# Interface edits in a minibinder against a VapC family toxin

The target was a VapC family toxin from a type II toxin-antitoxin system of Actinomyces, or possibly one domain of that protein. Its binding site was largely helical, with hydrophobic side chains bordered by charged ones.

Target sequence: MIILDTNVISELAKATPDSNVYSWLKSSAPGEVGLTAISMQELWVGVLLLPDGRRRRDLIELITYVEEVYSTVLCPFTLDAAKMTARVLARRRAIGRPISIADAQIAGTCLSGGHILATRNVRDFAGVEGLQVLDPFVIEPRPIDAAAQTQFHSRNGSVDA

Starting binder, 63 residues: MTENERAFRFAEKVWRRFSKELAFLILRELVYEKGPEVRDEAIAFLRRHGGPEDVAELEELLA

Predicted complex (target, then binder):
Amino acid sequence: MIILDTNVISELAKATPDSNVYSWLKSSAPGEVGLTAISMQELWVGVLLLPDGRRRRDLIELITYVEEVYSTVLCPFTLDAAKMTARVLARRRAIGRPISIADAQIAGTCLSGGHILATRNVRDFAGVEGLQVLDPFVIEPRPIDAAAQTQFHSRNGSVDA
Amino acid sequence: MTENERAFRFAEKVWRRFSKELAFLILRELVYEKGPEVRDEAIAFLRRHGGPEDVAELEELLA
Repeated sequence: MIILDTNVISELAKATPDSNVYSWLKSSAPGEVGLTAISMQELWVGVLLLPDGRRRRDLIELITYVEEVYSTVLCPFTLDAAKMTARVLARRRAIGRPISIADAQIAGTCLSGGHILATRNVRDFAGVEGLQVLDPFVIEPRPIDAAAQTQFHSRNGSVDA
Repeated sequence: MTENERAFRFAEKVWRRFSKELAFLILRELVYEKGPEVRDEAIAFLRRHGGPEDVAELEELLA
């Protein structure tokens, strides 16, 4: 399964979502794409910090819809995910490249289920052992194995965003 | 209000308040979940809120 990071999910809520993100999701089959409980937490925090108004109400309604419709592909934060998260955090501290707790938890969830991570922030997850990462914002997406072998040779700068 | 009516009213709100792209993805998921009986309703929704190219986009998504 391919797990959407928070930044990919929030892109779809924009008035003009990135055309590469939309085209990539359009090519996916139902059930091939999932979410993490950690990304849902981040979305809820962002919405709950908004002032009362129409935008906040609309976003609450949208997030609630996503929870209901995508419940079968929503990955919980399990003990196995927590153990993988601990390995990610410890490894990144040991090499002097700390990662946020939220990003480590998303990575740990993906590792525990053998999932691929779709994110705009490929660099934040670089070097996480066993984690395949792709950027759906790229016009010409490439396999993660090819990226690990020949990193950045086909990049145009879309990953800087 | 029926579950289908609520879902189409939500898709209409998404089209107005967020984007047509998100509304297309929601409509695809509704047809997948509810089956072909809602397909004609989804197409009618797009004729009301968009045009022929929007109907063609949904039909491509449902293919």

All structures and binding outcomes were computed, and none came from an experiment. Each candidate was made from the working design, the best found up to that point, and its edits were discarded unless stated otherwise. Edited positions always belong to the binder.

## 1. Positions 22, 24, 26 and 28

Helix 2 received L to S at position 22, F to M at 24, I to L at 26 and R to S at 28. L22 had touched target L12 and L62, I26 target Y65, and R28 the target backbone. Taken as a whole, the candidate was predicted to bind less tightly. S22 hydrogen-bonded to the target L12 backbone but lost L62, and S28 found no stable partner. Either loss could have contributed.

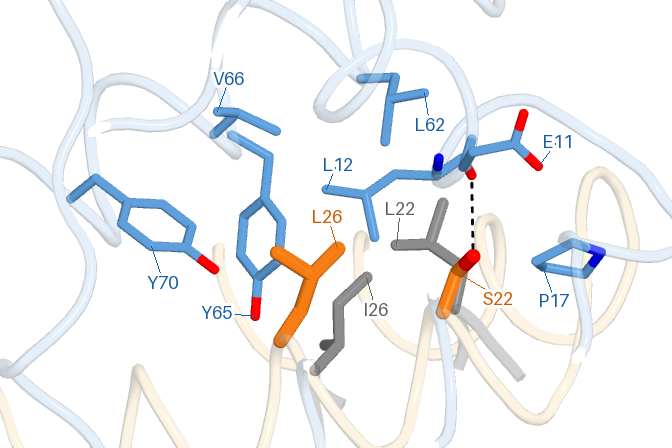
L to S at 22 and I to L at 26 near target L12, L62 and Y65, with old side chains gray, new ones orange and target residues blue. In every panel, a dashed line is a polar contact in that particular model; a bond that most other predictions lack is treated as absent in the text.

## 2. Positions 10, 21, 60 and 61

The edits were F to W at position 10, E to K at 21, E to F at 60 and L to R at 61. F10 had contacted target E61, L62 and Y65, E21 target P17 and Y22, and the other two target K26. Modelled with the target, the candidate seemed a far weaker binder. It could not be placed reliably, leaving the cause unresolved.

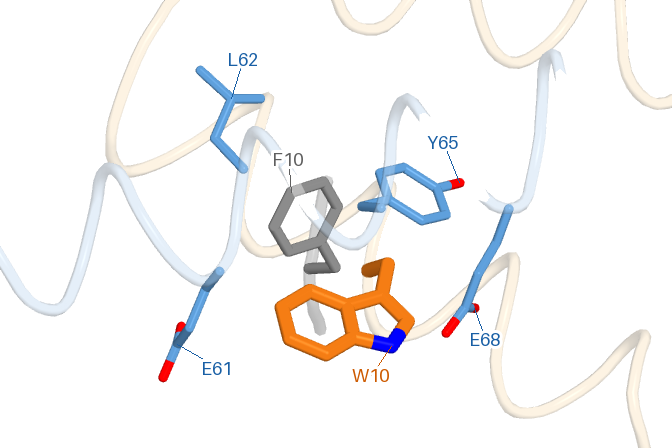
F to W at 10 near target E61, L62 and Y65.

## 3. Positions 24, 28, 29 and 60

This candidate combined F to R at position 24, R to I at 28, E to Y at 29 and E to Q at 60. F24 and E29 had only grazed the target, whereas R28 bonded to its backbone and E60 paired with its K26. The comparison of predicted binding was roughly a tie. R24 met target Y22, and Y29 covered target P30, V69 and Y70, perhaps offsetting the polar contacts lost at 28 and 60.

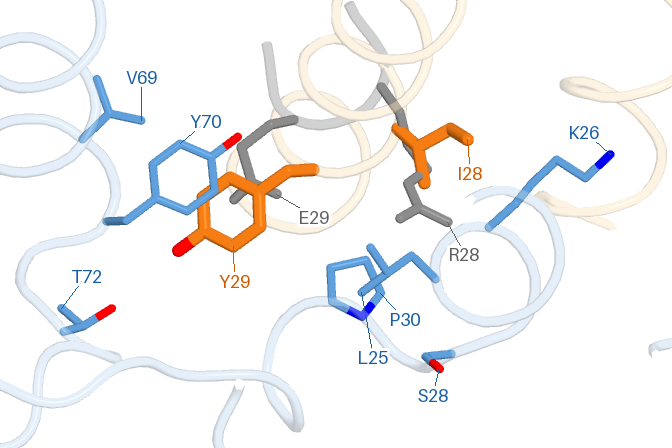
E to Y at 29 and R to I at 28 near target K26, P30 and Y70.

## 4. Position 18

F to H at position 18 replaced a helix 1 ring lying against target A13, R55, D58, L59 and L62. The computed expectation was weaker binding. H18 retained only L59 and L62, suggesting that the smaller, more polar ring covered this patch less well in this design.

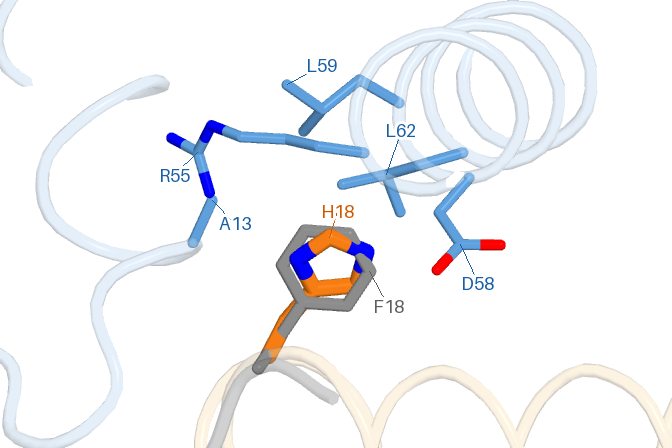
F to H at 18 near target A13, L59 and L62.

## 5. Position 10

F to R at position 10 removed a helix 1 ring from target E61, L62 and Y65. Predicted binding was judged improved, and the candidate became the working design. R10 still lay against Y65 and formed a salt bridge with target E68, while binder V14 gained target L62 and Y65. Arginine probably suited this acidic edge by combining a long packing surface with a positive tip.

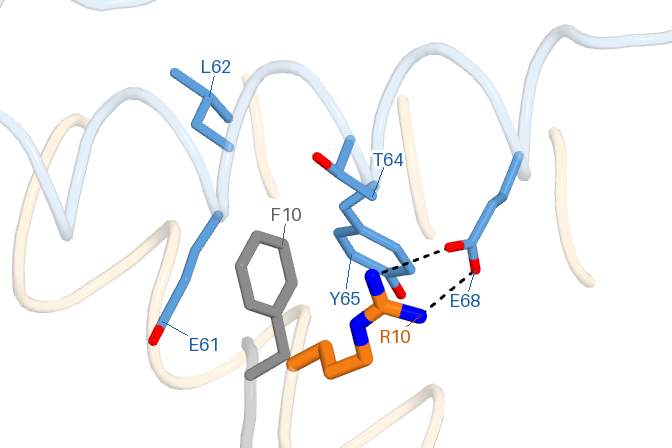
F to R at 10 near target Y65 and E68.

## 6. Positions 21 and 22

Next came E to R at position 21 and L to K at 22. E21 had rested on target P17 and Y22, and L22 on target L12, A13 and L62. The pair hurt predicted binding severely. No dependable complex emerged, although burying lysine among nonpolar residues was a plausible cost.

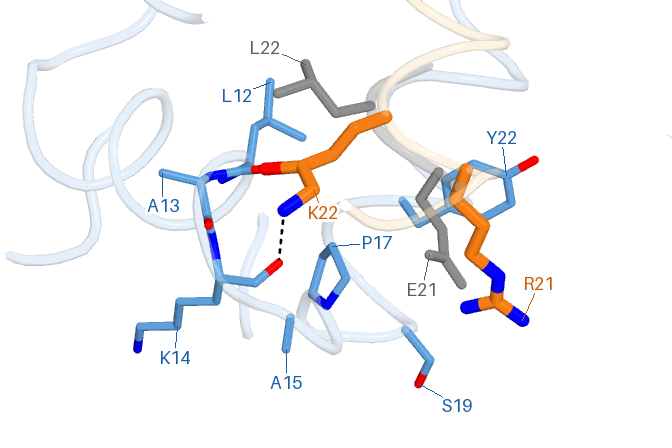
L to K at 22 and E to R at 21 near target L12, A13 and P17.

## 7. Positions 21, 25, 26 and 61

The edits were E to M at position 21, L to M at 25, I to F at 26 and L to W at 61. E21 and L25 had shared target Y22, I26 touched target Y65 and V69, and L61 target K26. Together, the edits were predicted to loosen binding. M21 and W61 gained contacts, but M25 lost target Y22 and binder S19 lost target A15 and P17. Added bulk may have disturbed the fit.

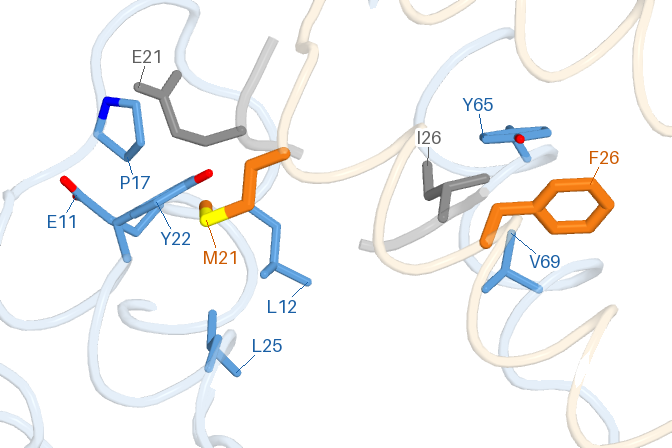
E to M at 21 and I to F at 26 near target P17, Y22 and Y65.

## 8. Positions 29 and 33

Helix 2 received E to Y at position 29 and E to R at 33. E29 had contacted target G31, V69 and Y70, while E33 scarcely reached the target. The modelled candidate appeared a stronger binder, and both edits were kept. Y29 lay across target P30, V69 and Y70 and hydrogen-bonded to T72, and R33 bonded to the backbone of target E68 and V69. Broader packing and less negative charge near E68 may both have helped.

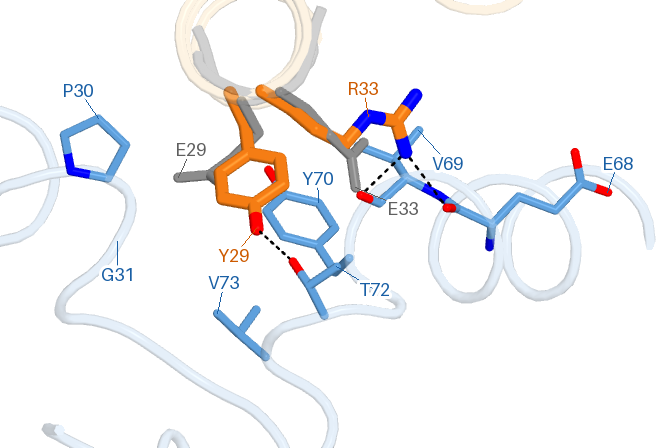
E to Y at 29 and E to R at 33 near target E68, V69 and T72.

## 9. Position 18

F to H at position 18 was tried in the updated design, where F18 touched target A13, D58, L59 and L62. Neither design held a clear advantage in predicted binding, so F18 stayed. H18 lost A13 but hydrogen-bonded to the target D58 backbone, a possible compensation absent from candidate 4.

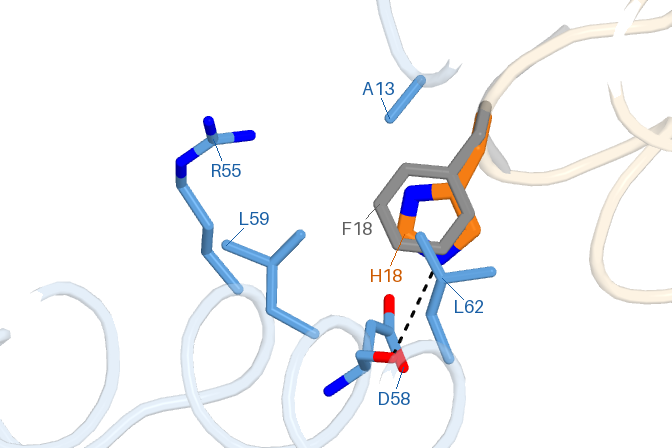
F to H at 18 near target D58, L59 and L62.

## 10. Positions 14, 24, 29 and 32

This candidate carried V to A at position 14, F to M at 24, Y to V at 29 and Y to F at 32. V14 had touched target L62 and Y65, F24 had grazed target Y22, and both tyrosines met target P30. Binding was expected to be much weaker. No reliable arrangement was found, so lost packing at 14 and 29 remained only a possible cause.

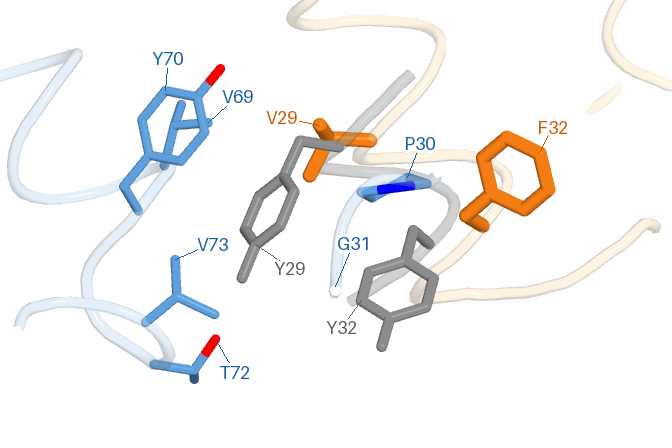
Y to V at 29 and Y to F at 32 near target P30, G31 and Y70.

## 11. Positions 30 and 33

L to W at position 30 and R to Y at 33 altered two neighbours of target V69. The computed verdict was weakened binding. W30 still touched V69, but Y33 traded arginine's backbone hydrogen bonds for contact with target T72, and binder A11 lost target Y65. These losses likely outweighed the new packing.

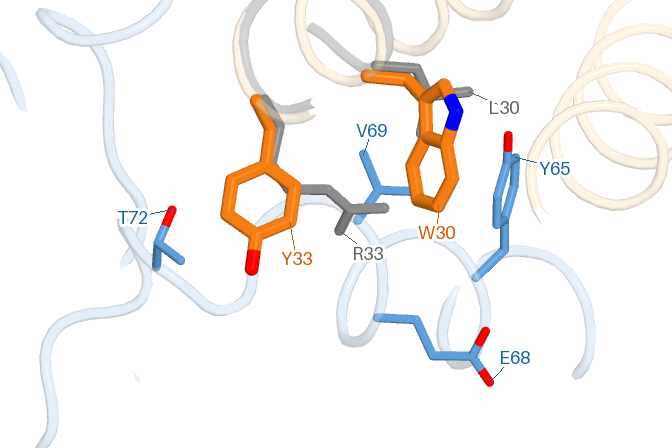
R to Y at 33 and L to W at 30 near target E68, V69 and T72.

## 12. Positions 17 and 22

The edits were R to V at position 17 and L to V at 22. R17 had formed salt bridges with target D58 and E61, and L22 had touched target L12, A13 and L62. The pair greatly harmed predicted binding. V17 merely touched D58 and V22 reached only L12, suggesting costs from both lost charge and shorter reach.

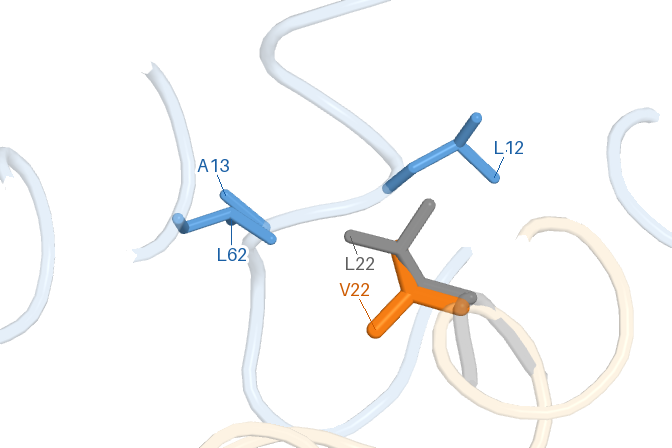
L to V at 22 near target L12, A13 and L62.

## 13. Positions 7, 17, 19 and 21

This candidate combined A to K at position 7, R to V at 17, S to T at 19 and E to F at 21. A7 had bonded to target Y65 and R17 to target D58 and E61, while loop residue S19 and E21 shared target P17. As a set, the edits were predicted to make binding far weaker. The complex was too uncertain to explain this, although valine could not have kept the salt bridges.

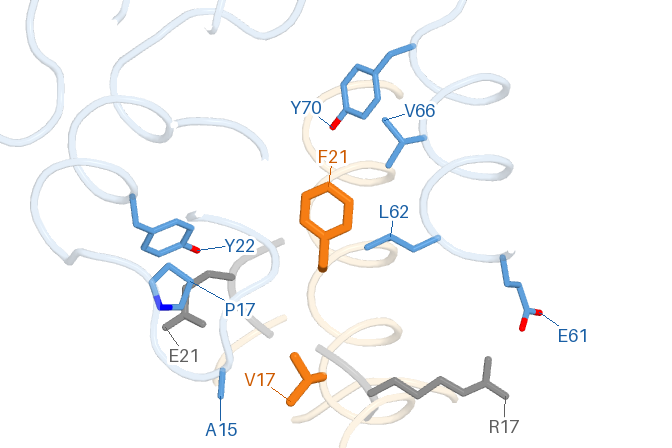
E to F at 21 and R to V at 17, laid onto the earlier design's pose, with target P17, Y22 and E61.

## 14. Positions 18, 22, 28 and 29

The edits were F to P at position 18, L to F at 22, R to F at 28 and Y to E at 29. F18 and L22 had shared target A13 and L62, and R28 and Y29 target P30. In the modelled complex, binding seemed far weaker. F22 gained target I9 and V66, but P18 touched only target A15, F28 lost the backbone bonds and E29 lost target T72. Proline may also have distorted helix 1.

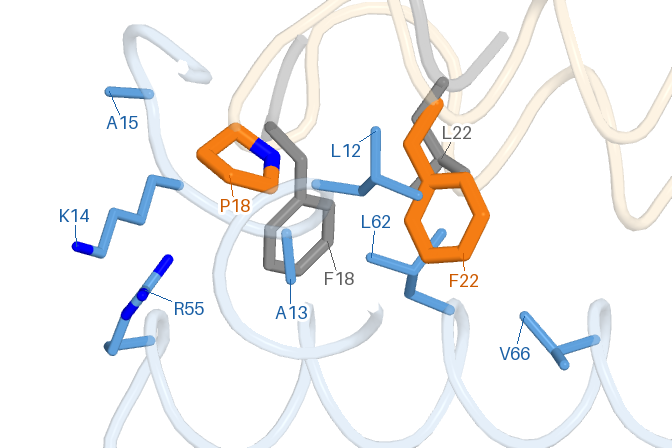
F to P at 18 and L to F at 22 near target A13, A15 and L62.

## 15. Positions 15 and 29

W to R at position 15 accompanied Y to Q at 29. W15 had no lasting target contact, whereas Y29 engaged target P30, V69, Y70 and T72. The advantage in predicted binding went to the working design. Q29 kept the packing partners but lost the T72 hydrogen bond. R15 stayed off the interface, although an effect on the binder's fold was possible.

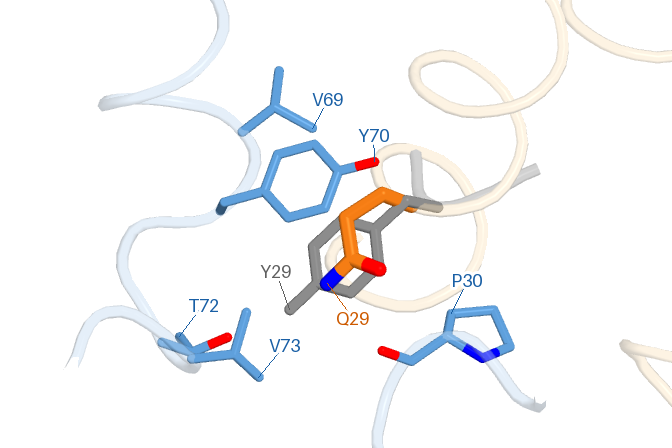
Y to Q at 29 near target P30, Y70 and T72.

## 16. Positions 7, 18, 21 and 45

The edits were A to F at position 7, F to H at 18, E to K at 21 and F to Y at 45. The A7 backbone had bonded to target Y65, F18 had touched target A13, D58, L59 and L62, and E21 target P17 and Y22. F45 had no stable target partner. Binding was expected to strengthen, and all four edits were kept. F7 preserved the bond and added packing against target Y65, E68 and V69. H18 lost A13, K21 kept the same partners and Y45 remained unengaged. The new ring at 7 was a plausible contributor, but no candidate isolated it.

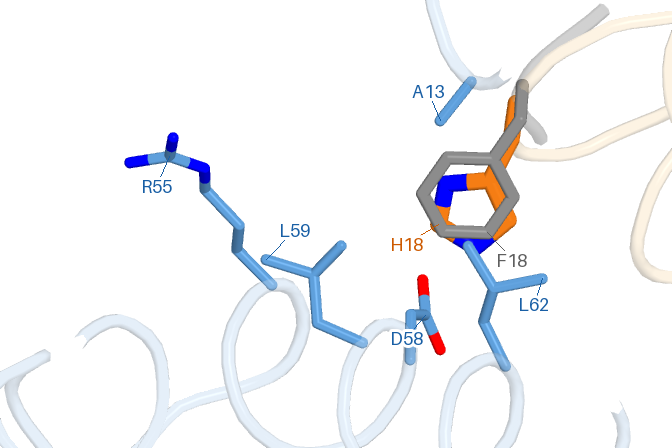
F to H at 18 near target A13, D58 and L62.

## The resulting design and the target's preferences

Candidate 16 was the best overall, with far better predicted binding than the start. It also carried R10 from candidate 5, and Y29 and R33 from candidate 8.

Final sequence: MTENERFFRRAEKVWRRHSKKLAFLILRYLVYRKGPEVRDEAIAYLRRHGGPEDVAELEELLA

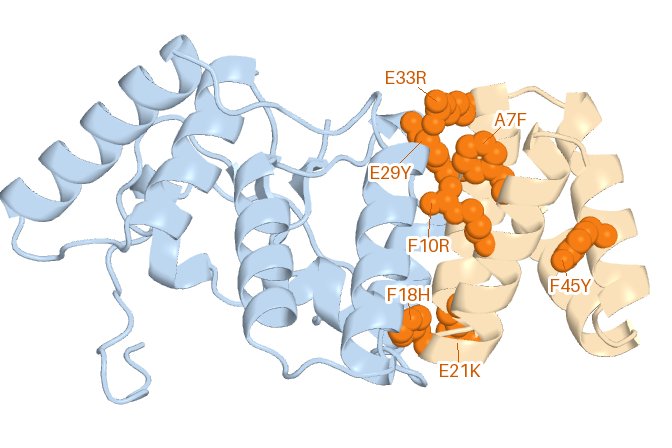
The final complex, with the target pale blue, the binder pale orange and side chains differing from the start as orange spheres.

Along binder helix 1, the predictions favored positive side chains, with R10, K13 and R17 facing target E68, E61 and D58, and nonpolar F7, A11 and V14 around target Y65. Along helix 2, they favored aliphatic L22, L25 and I26 over the target's hydrophobic patch. Tyrosine at 29 supplied both packing and a hydrogen bond, and arginines at 28 and 33 reached the target backbone. Histidine at 18 and lysine at 21 were tolerated in some settings.

The predictions disfavored every candidate that replaced binder L22, removed the charge at 17, gave up Y29 or R33, or put proline at 18. Those edits always came with others, so their individual costs remained uncertain. Extra bulk was no dependable route to better predicted binding, particularly where existing salt bridges or backbone hydrogen bonds were lost.